The target is an excisionase family DNA-binding protein from Intestinibacter bartlettii.

Target sequence: MATETEKFIIRNIAQADLINSILERIDLPEIIQKFRTNDEFKARDYMTVKEFSKYLNCSEAYVRSLIQYGRKNNSFYVAKVGREYRIDRISYDKWVAAGGEF

Starting minibinder: QSILQEKMEAAMVLINLLSALKTMSDEDRNELKKAYEKGEVEYEGSPKLRELQRLAVILIIAAGEGKAPKKAVDSFIDIFFKIMNQ

Computed backbone of the complex, before any changes:
């Protein structure tokens, strides 16, 4: 029967094993460099909910509402993996500059 | 440019996966697991891109359970390169 400490260690080993398995076979720096000079890739600046709340000087709850609005109306880019959200600051700023209102 | 955009989106899935493996809280991971088990996770883009996203979710959940499933990793990498090499 594993203790909580043993469960934590097993999870960290699994996390490291997954990351290492991926990075052993994918040259991430090469992929990033290939797309850093591409205008479309450079046009994105994804931020977490916490980072975006600090950027806008508002609550995280306000940002989550904004994400739902932006996703529903295709107003600005929001990346999602499962429940995790990233908001593209650049497309958001463009939307606001064009007169976009929440 | 749609092929290039698909490649860029696959790179973002990879980056988000690696970030989630390092930093996702137990609370967020548990909510993701619940949504996945209910079939409520939303995937976007081409069929390959949606499958890549699904495999990323599987890997995030597995890591939280202390598992490193080789088959899912292999499938993720295989689909990733199918996108990048088109």
């Amino acid at each position: 029967m594993a203790t909580e400490t043993e469960k934590f260690i097993i999870r960290n080993i699994a996390q490291a094993d997954l990351i290492n398995s991926i990075l052993e076979r994918i040259d991430l720096p090469e992929i990033i460099q290939k797309f850093r000079t591409n205008d479309e890739f450079k046009a994105r600046d994804y931020m977490t909910v916490k980072e975006f709340s600090k950027y806008l000087n508002c609550s995280e709850a306000y940002v989550r509402s904004l994400i739902q609005y932006g996703r529903k109306n295709n107003s600005f880019y929001v990346a999602k993996v499962g429940r995790e959200y990233r908001i593209d600051r650049i497309s958001y700023d463009k939307w606001v500059a064009a007169g976009g209102e929440f | 440019q749609s092929i290039l955009q698909e490649k860029m989106e696959a790179a973002m899935v990879l980056i988000n996966l690696l970030s989630a493996l390092k930093t996702m809280s137990d609370e967020d991971r548990n909510e993701l697991k619940k949504a996945y088990e209910k079939g409520e996770v939303e995937y976007e883009g081409s069929p390959k891109l949606r499958e890549l996203q699904r495999l990323a979710v599987i890997l995030i959940i597995a890591a939280g359970e202390g598992k490193a499933p080789k088959k899912a990793v292999d499938s993720f990498i295989d689909i990733f390169f199918k996108i990048m090499n088109q």

All structures and outcomes here are computed rather than measured, so any statement about binding is a prediction drawn from a model of the interface.

The first variant, L21M, replaces a leucine in the binder's first helix that rests against target L18 and I19. It underperforms the starting design in silico and is dropped. The model cannot place it reliably on the target, so its contacts are unknown. A branched leucine may suit this hydrophobic patch better than a longer, more flexible methionine.

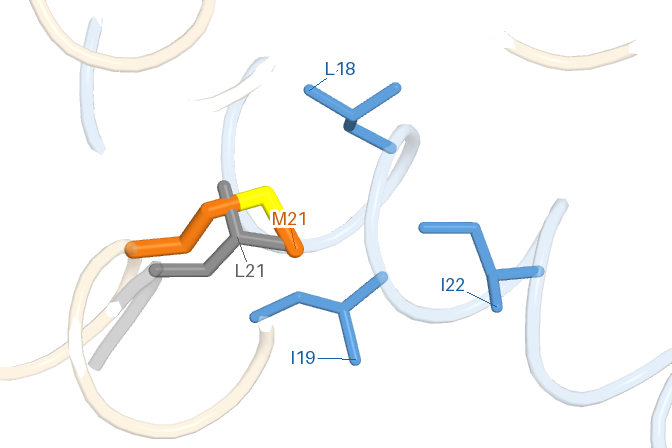
Binder replacement L21M is shown near target L18, I19 and I22, with the old side chain gray, the new one orange and the target's residues blue. Only one of the repeated predictions is pictured each time, with dashes for its possible hydrogen bonds; the text counts only contacts that most of the models share.

L18D changes another leucine of the same helix, which lies against target I19 and I22. The variant underperforms in silico, and the starting sequence remains the working design. No dependable binding arrangement emerges, but a carboxylate between two isoleucines would probably give up water without finding a polar partner.

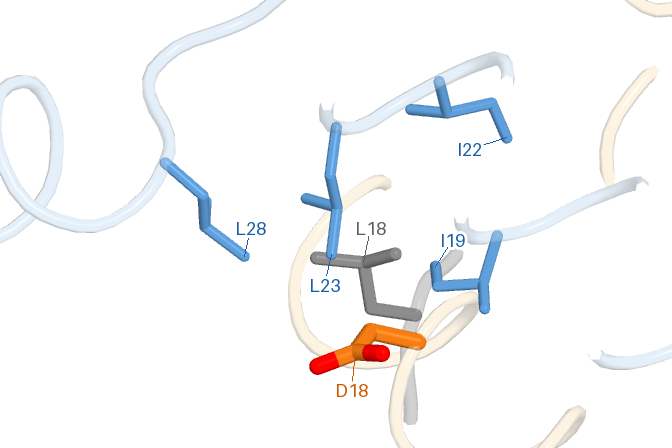
Binder replacement L18D is shown with target I19, I22, L23 and L28.

E42Y/K67W alters two binder loop residues: E42 forms a salt bridge with target K80, while K67 only grazes target A14 and L18. In silico, the pair underperforms the working design, and the modeled complex is too uncertain to read. Either the lost charge or the added aromatic bulk could be responsible.

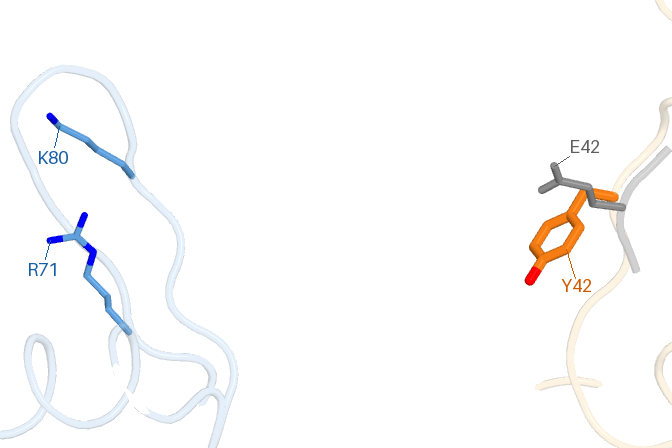
Binder replacement E42Y is shown with target R71 and K80.

In E27M/F80D, the binder's E27 in helix 2 has no lasting contact with the target, whereas its F80 in helix 4 sits against target I26 and I31. This variant underperforms in silico and cannot be positioned with confidence. Putting a charge where a ring met hydrophobic side chains is the likelier cause, though E27M may contribute.

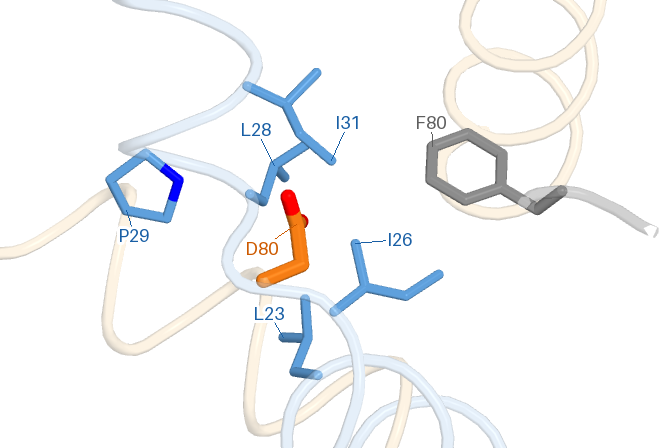
Binder replacement F80D, overlaid on the earlier design's pose, is shown with target L23, I26, L28, P29 and I31.

M12Y replaces a helix 1 methionine that touches target Y46. The variant outperforms the working design in silico and takes its place. The tyrosine lies against target F41 and R44, and elsewhere binder M84 reaches target I31. A broad ring plausibly suits these aromatic and arginine side chains, enough to offset binder D28 now sitting near the like-charged target E84.

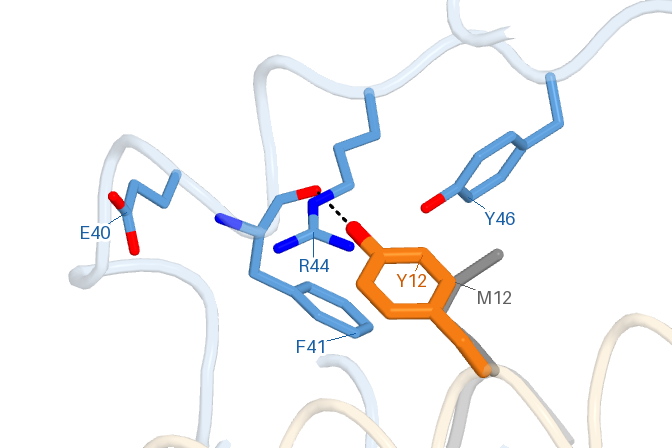
Binder replacement M12Y is shown with target E40, F41, R44 and Y46.

V13I/A56S/V73T involves binder residues with little direct role. V13 in helix 1 and A56 in helix 3 make no consistent target contact, and V73 in helix 4 skims target L18, S21, I22 and R25. Together the replacements outperform the working design in silico, and all are kept.

Their own contacts are unchanged, but binder Y12 gains a hydrogen bond to the backbone of target R44 while leaving target F41. Binder I15 meets target L28, and binder L4 takes over from M8 against target E40. Helix 1 may be seated a little differently, although no single replacement can be credited.

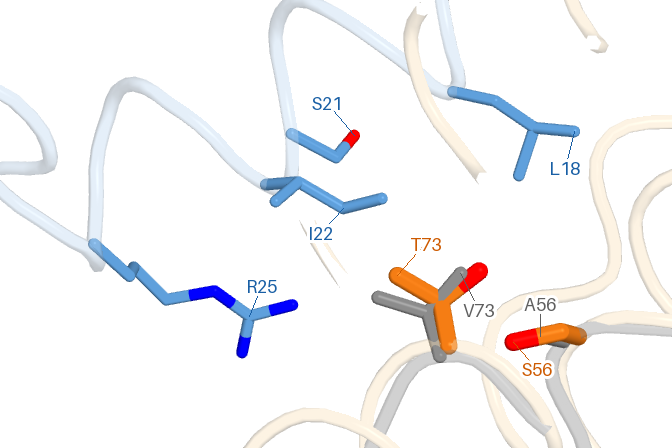
Binder replacements V73T and A56S are shown with target L18, S21, I22 and R25.

L17A shortens a helix 1 leucine that only brushes target I22. It outperforms in silico and becomes part of the working design. The alanine makes no regular target contact, but binder F76 now rests on target I22. Trimming a marginal side chain may give a neighbor room to settle.

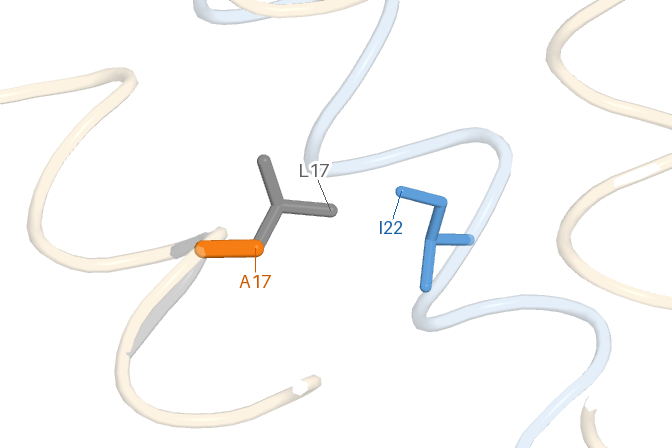
Binder replacement L17A is shown with target I22.

L18M/F80S changes two hydrophobic binder residues: L18, now against target I19, I22 and L23, and F80, against target I26 and I31. The variant underperforms in silico by a wide margin and is discarded. The methionine keeps only target I22, the serine hardly reaches target I26, and binder F81 loses target R25. Thinner hydrophobic coverage probably explains the drop, though the share of each replacement is unknown.

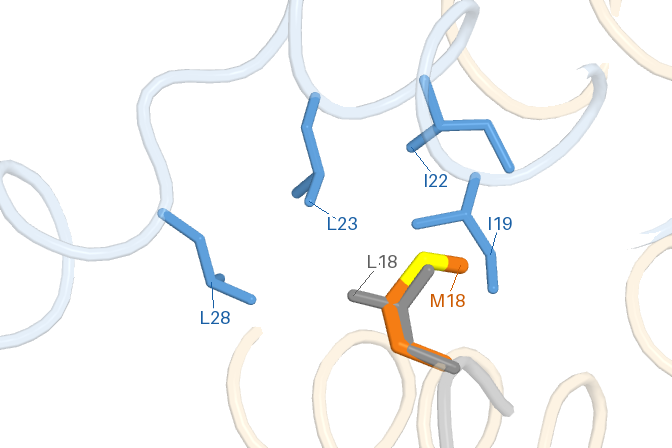
Binder replacement L18M is shown with target I19, I22, L23 and L28.

M84Y replaces a methionine near the end of helix 4 that contacts target F35. In silico it performs about level with the working design, so the methionine stays. The tyrosine touches target I31 as well as F35, which suggests that this position has room for a ring but gains little from one.

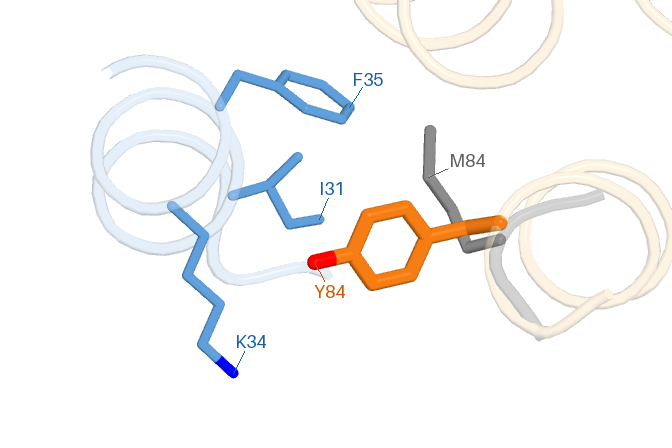
Binder replacement M84Y is shown with target I31, K34 and F35.

M8E/L21I/E44V touches separate parts of the interface. Binder M8 lies against target F35 and F41, binder L21 contacts target L18 and I19 and hydrogen-bonds through its backbone to target Q15, and the binder's loop residue E44 pairs with target R71. The combination heavily underperforms in silico.

The new glutamate sits against the same phenylalanines, an unfavorable setting for a charge. The isoleucine keeps the hydrophobic contacts without the hydrogen bond, and the valine loses the salt bridge. Binder Y12 also loses its hydrogen bond, so there are several possible causes.

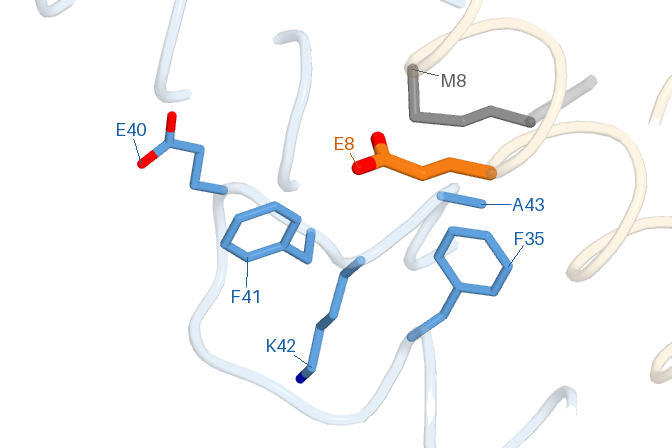
Binder replacement M8E is shown with target F35, E40, F41, K42 and A43.

E44V is next tested alone, replacing the glutamate that pairs with target R71. This variant also underperforms the working design greatly in silico. The valine finds no partner, binder Y12 loses both its hydrogen bond and its contact with target Y46, and binder I15 leaves target L28. The salt bridge may therefore help position the whole binder. Its loss could account for the previous result, leaving the effects of M8E and L21I unresolved.

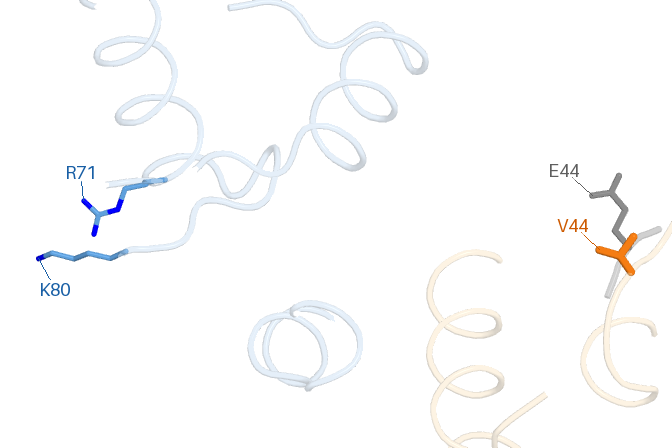
Binder replacement E44V is shown with target R71 and K80.

M8Y puts a ring in place of the helix 1 methionine that meets target F35 and F41. The result is a large underperformance in silico. The tyrosine keeps both contacts and adds target K42, but the Y12 hydrogen bond disappears, binder I15 leaves target L28, and binder N16 leaves target Y46. A stiffer, bulkier side chain seems to unsettle the rest of the helix.

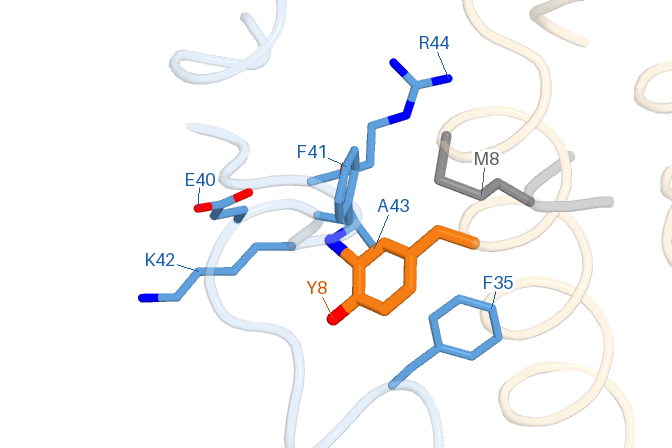
Binder replacement M8Y is shown with target F35, E40, F41, K42, A43 and R44.

In A20W/P69M/D74E, binder A20 in helix 1 touches target V81, the loop residue P69 grazes target L18, and D74 in helix 4 forms a salt bridge with target R25. The variant underperforms severely in silico, with no trustworthy model of the complex. Tryptophan may crowd the target strand, but losing the rigid proline or lengthening the acid could also matter.

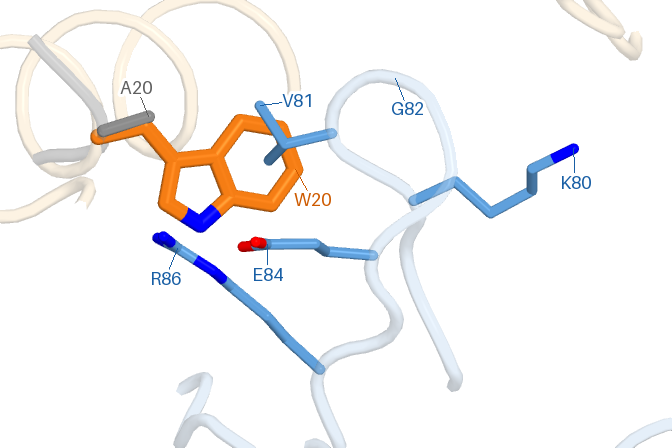
Binder replacement A20W, overlaid on the earlier design's pose, is shown with target K80, V81, G82, E84 and R86.

A11I enlarges a helix 1 alanine that faces target F35. Compared with the working design, it underperforms sharply in silico. The isoleucine adds target I31, and binder E31 and E42 gain salt bridges. However, binder N16 loses target Y46, binder L18 loses target L23, and binder S19 loses its hydrogen bond to target R86. The small alanine probably lets the helix lie closer along its length.

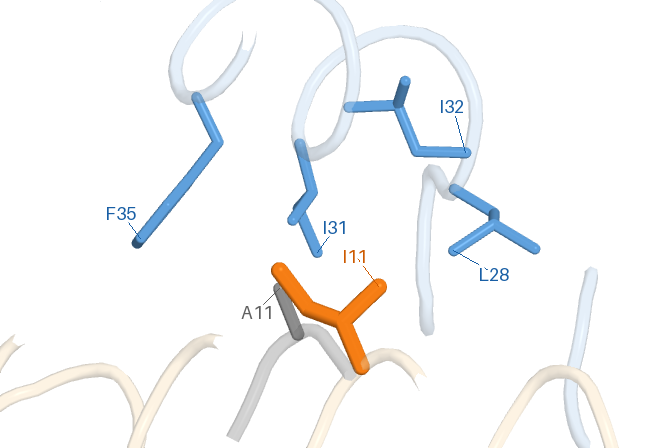
Binder replacement A11I is shown with target L28, I31, I32 and F35.

S19D/V41I changes the helix 1 serine that hydrogen-bonds to target R86 and a loop valine that touches target G82. This pair outperforms the working design in silico and is carried forward. The aspartate makes a salt bridge with target R86, and the isoleucine extends to target R83 as well as G82. Charge pairing and fuller coverage of the target loop could both help, apparently outweighing losses such as binder F76 leaving target I22.

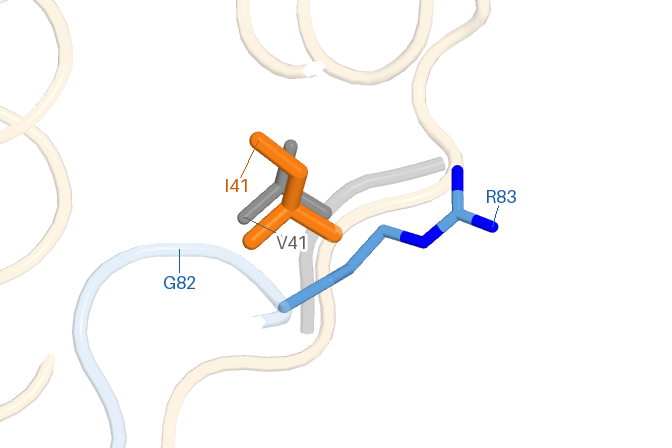
Binder replacement V41I is shown with target G82 and R83.

Y12R/A68F replaces the binder tyrosine, which lies against target R44 and Y46 and bonds to the R44 backbone, along with a loop alanine touching target L18. In silico the variant underperforms by a large amount. The arginine bonds to the backbone of target E40 instead and brings a positive charge near target R44, while the phenylalanine spreads over target D17, L18 and S21. Repulsion and the lost ring are plausible causes, but A68F may share the blame.

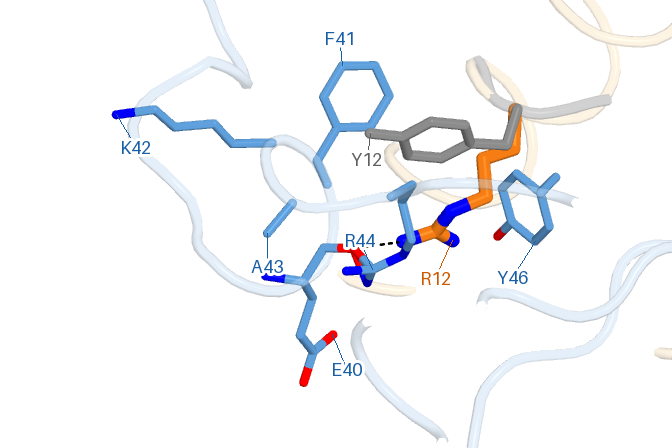
Binder replacement Y12R is shown with target E40, F41, K42, A43, R44 and Y46.

K7W replaces a helix 1 lysine that lies along target F35. It strongly underperforms in silico. The tryptophan still touches target F35, and the other changes look harmless or favorable, so the contacts do not explain this result.

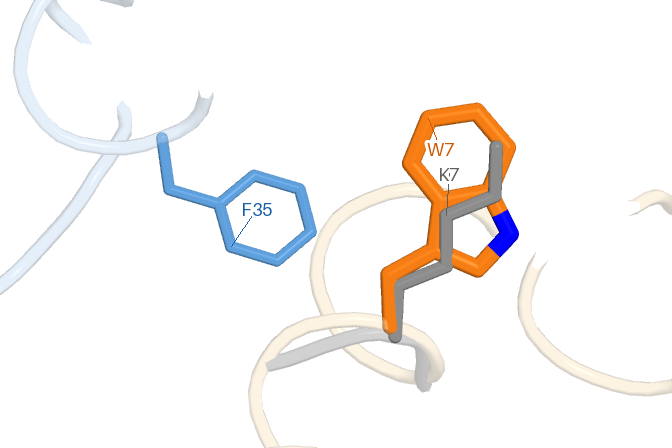
Binder replacement K7W is shown with target F35.

Y12E/L21Y changes the binder tyrosine beside target R44 and Y46 and the binder leucine against target L18 and I19. The variant underperforms drastically in silico, and its placement on the target is uncertain. Glutamate might complement target R44 but cannot supply a ring, and tyrosine may be too large at binder position 21. The two effects cannot be separated.

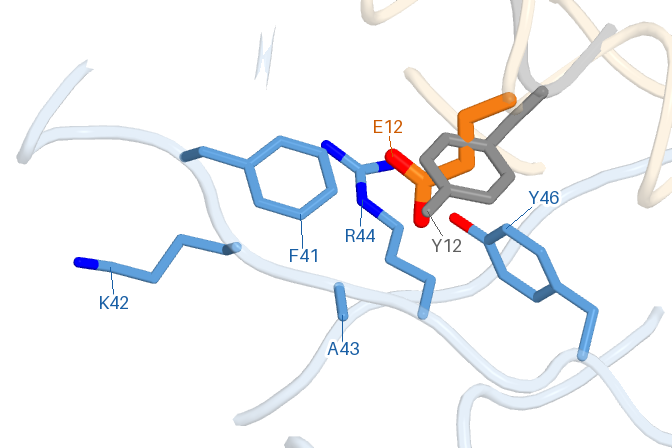
Binder replacement Y12E, overlaid on the earlier design's pose, is shown with target F41, K42, A43, R44 and Y46.

Y12M restores the starting residue in place of the tyrosine that contacts target R44 and Y46. On its own, it underperforms the working design by a wide margin in silico. The methionine touches target F41 and Y46 but has no hydroxyl to offer the R44 backbone, and binder L4 and I15 lose contacts too. This supports the idea that the tyrosine steadies helix 1.

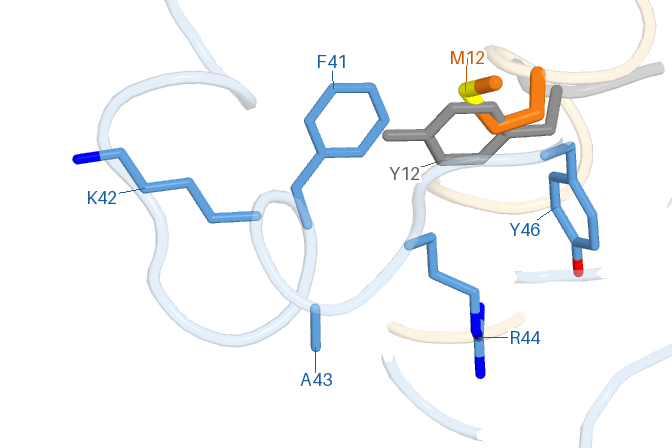
Binder replacement Y12M is shown with target F41, K42, A43, R44 and Y46.

The best design overall carries M12Y/V13I/L17A/S19D/V41I/A56S/V73T. It far outperforms the starting design in silico, and its interface is modeled with confidence.

Final sequence: QSILQEKMEAAYILINALDALKTMSDEDRNELKKAYEKGEIEYEGSPKLRELQRLSVILIIAAGEGKAPKKATDSFIDIFFKIMNQ

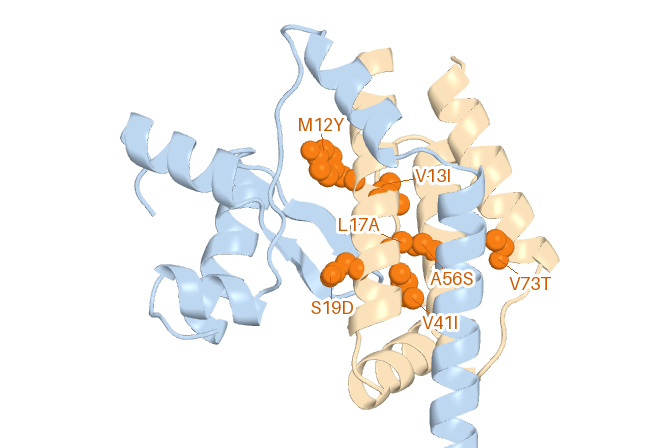
The whole final complex is shown with the target pale blue, the binder pale orange and the side chains that differ from the start as orange spheres.

Against this target, the predictions favor a close-fitting hydrophobic face. Binder L18 and L21 cover the target helix from L18 to L23, while binder F80 covers target I26 and I31. Near target F35, the preferred binder residues are a small A11, a flexible M8 and K7, and either methionine or tyrosine at position 84. Tyrosine is favored at binder position 12, where it combines ring contacts with a hydrogen bond to the target R44 backbone, and alanine is preferred to leucine at position 17.

Around this face, the predictions favor acids opposite the target's arginines. The clearest case is binder E44 with target R71. Binder D19 with target R86 and binder D74 with target R25 fit the pattern, though neither is tested alone, and the same caution applies to binder I41 on the target's G82 and R83 loop. The models argue against placing charges on the hydrophobic face, removing the E44 salt bridge, or enlarging binder positions 7, 8 and 11, where extra bulk does worse even when it adds a local contact.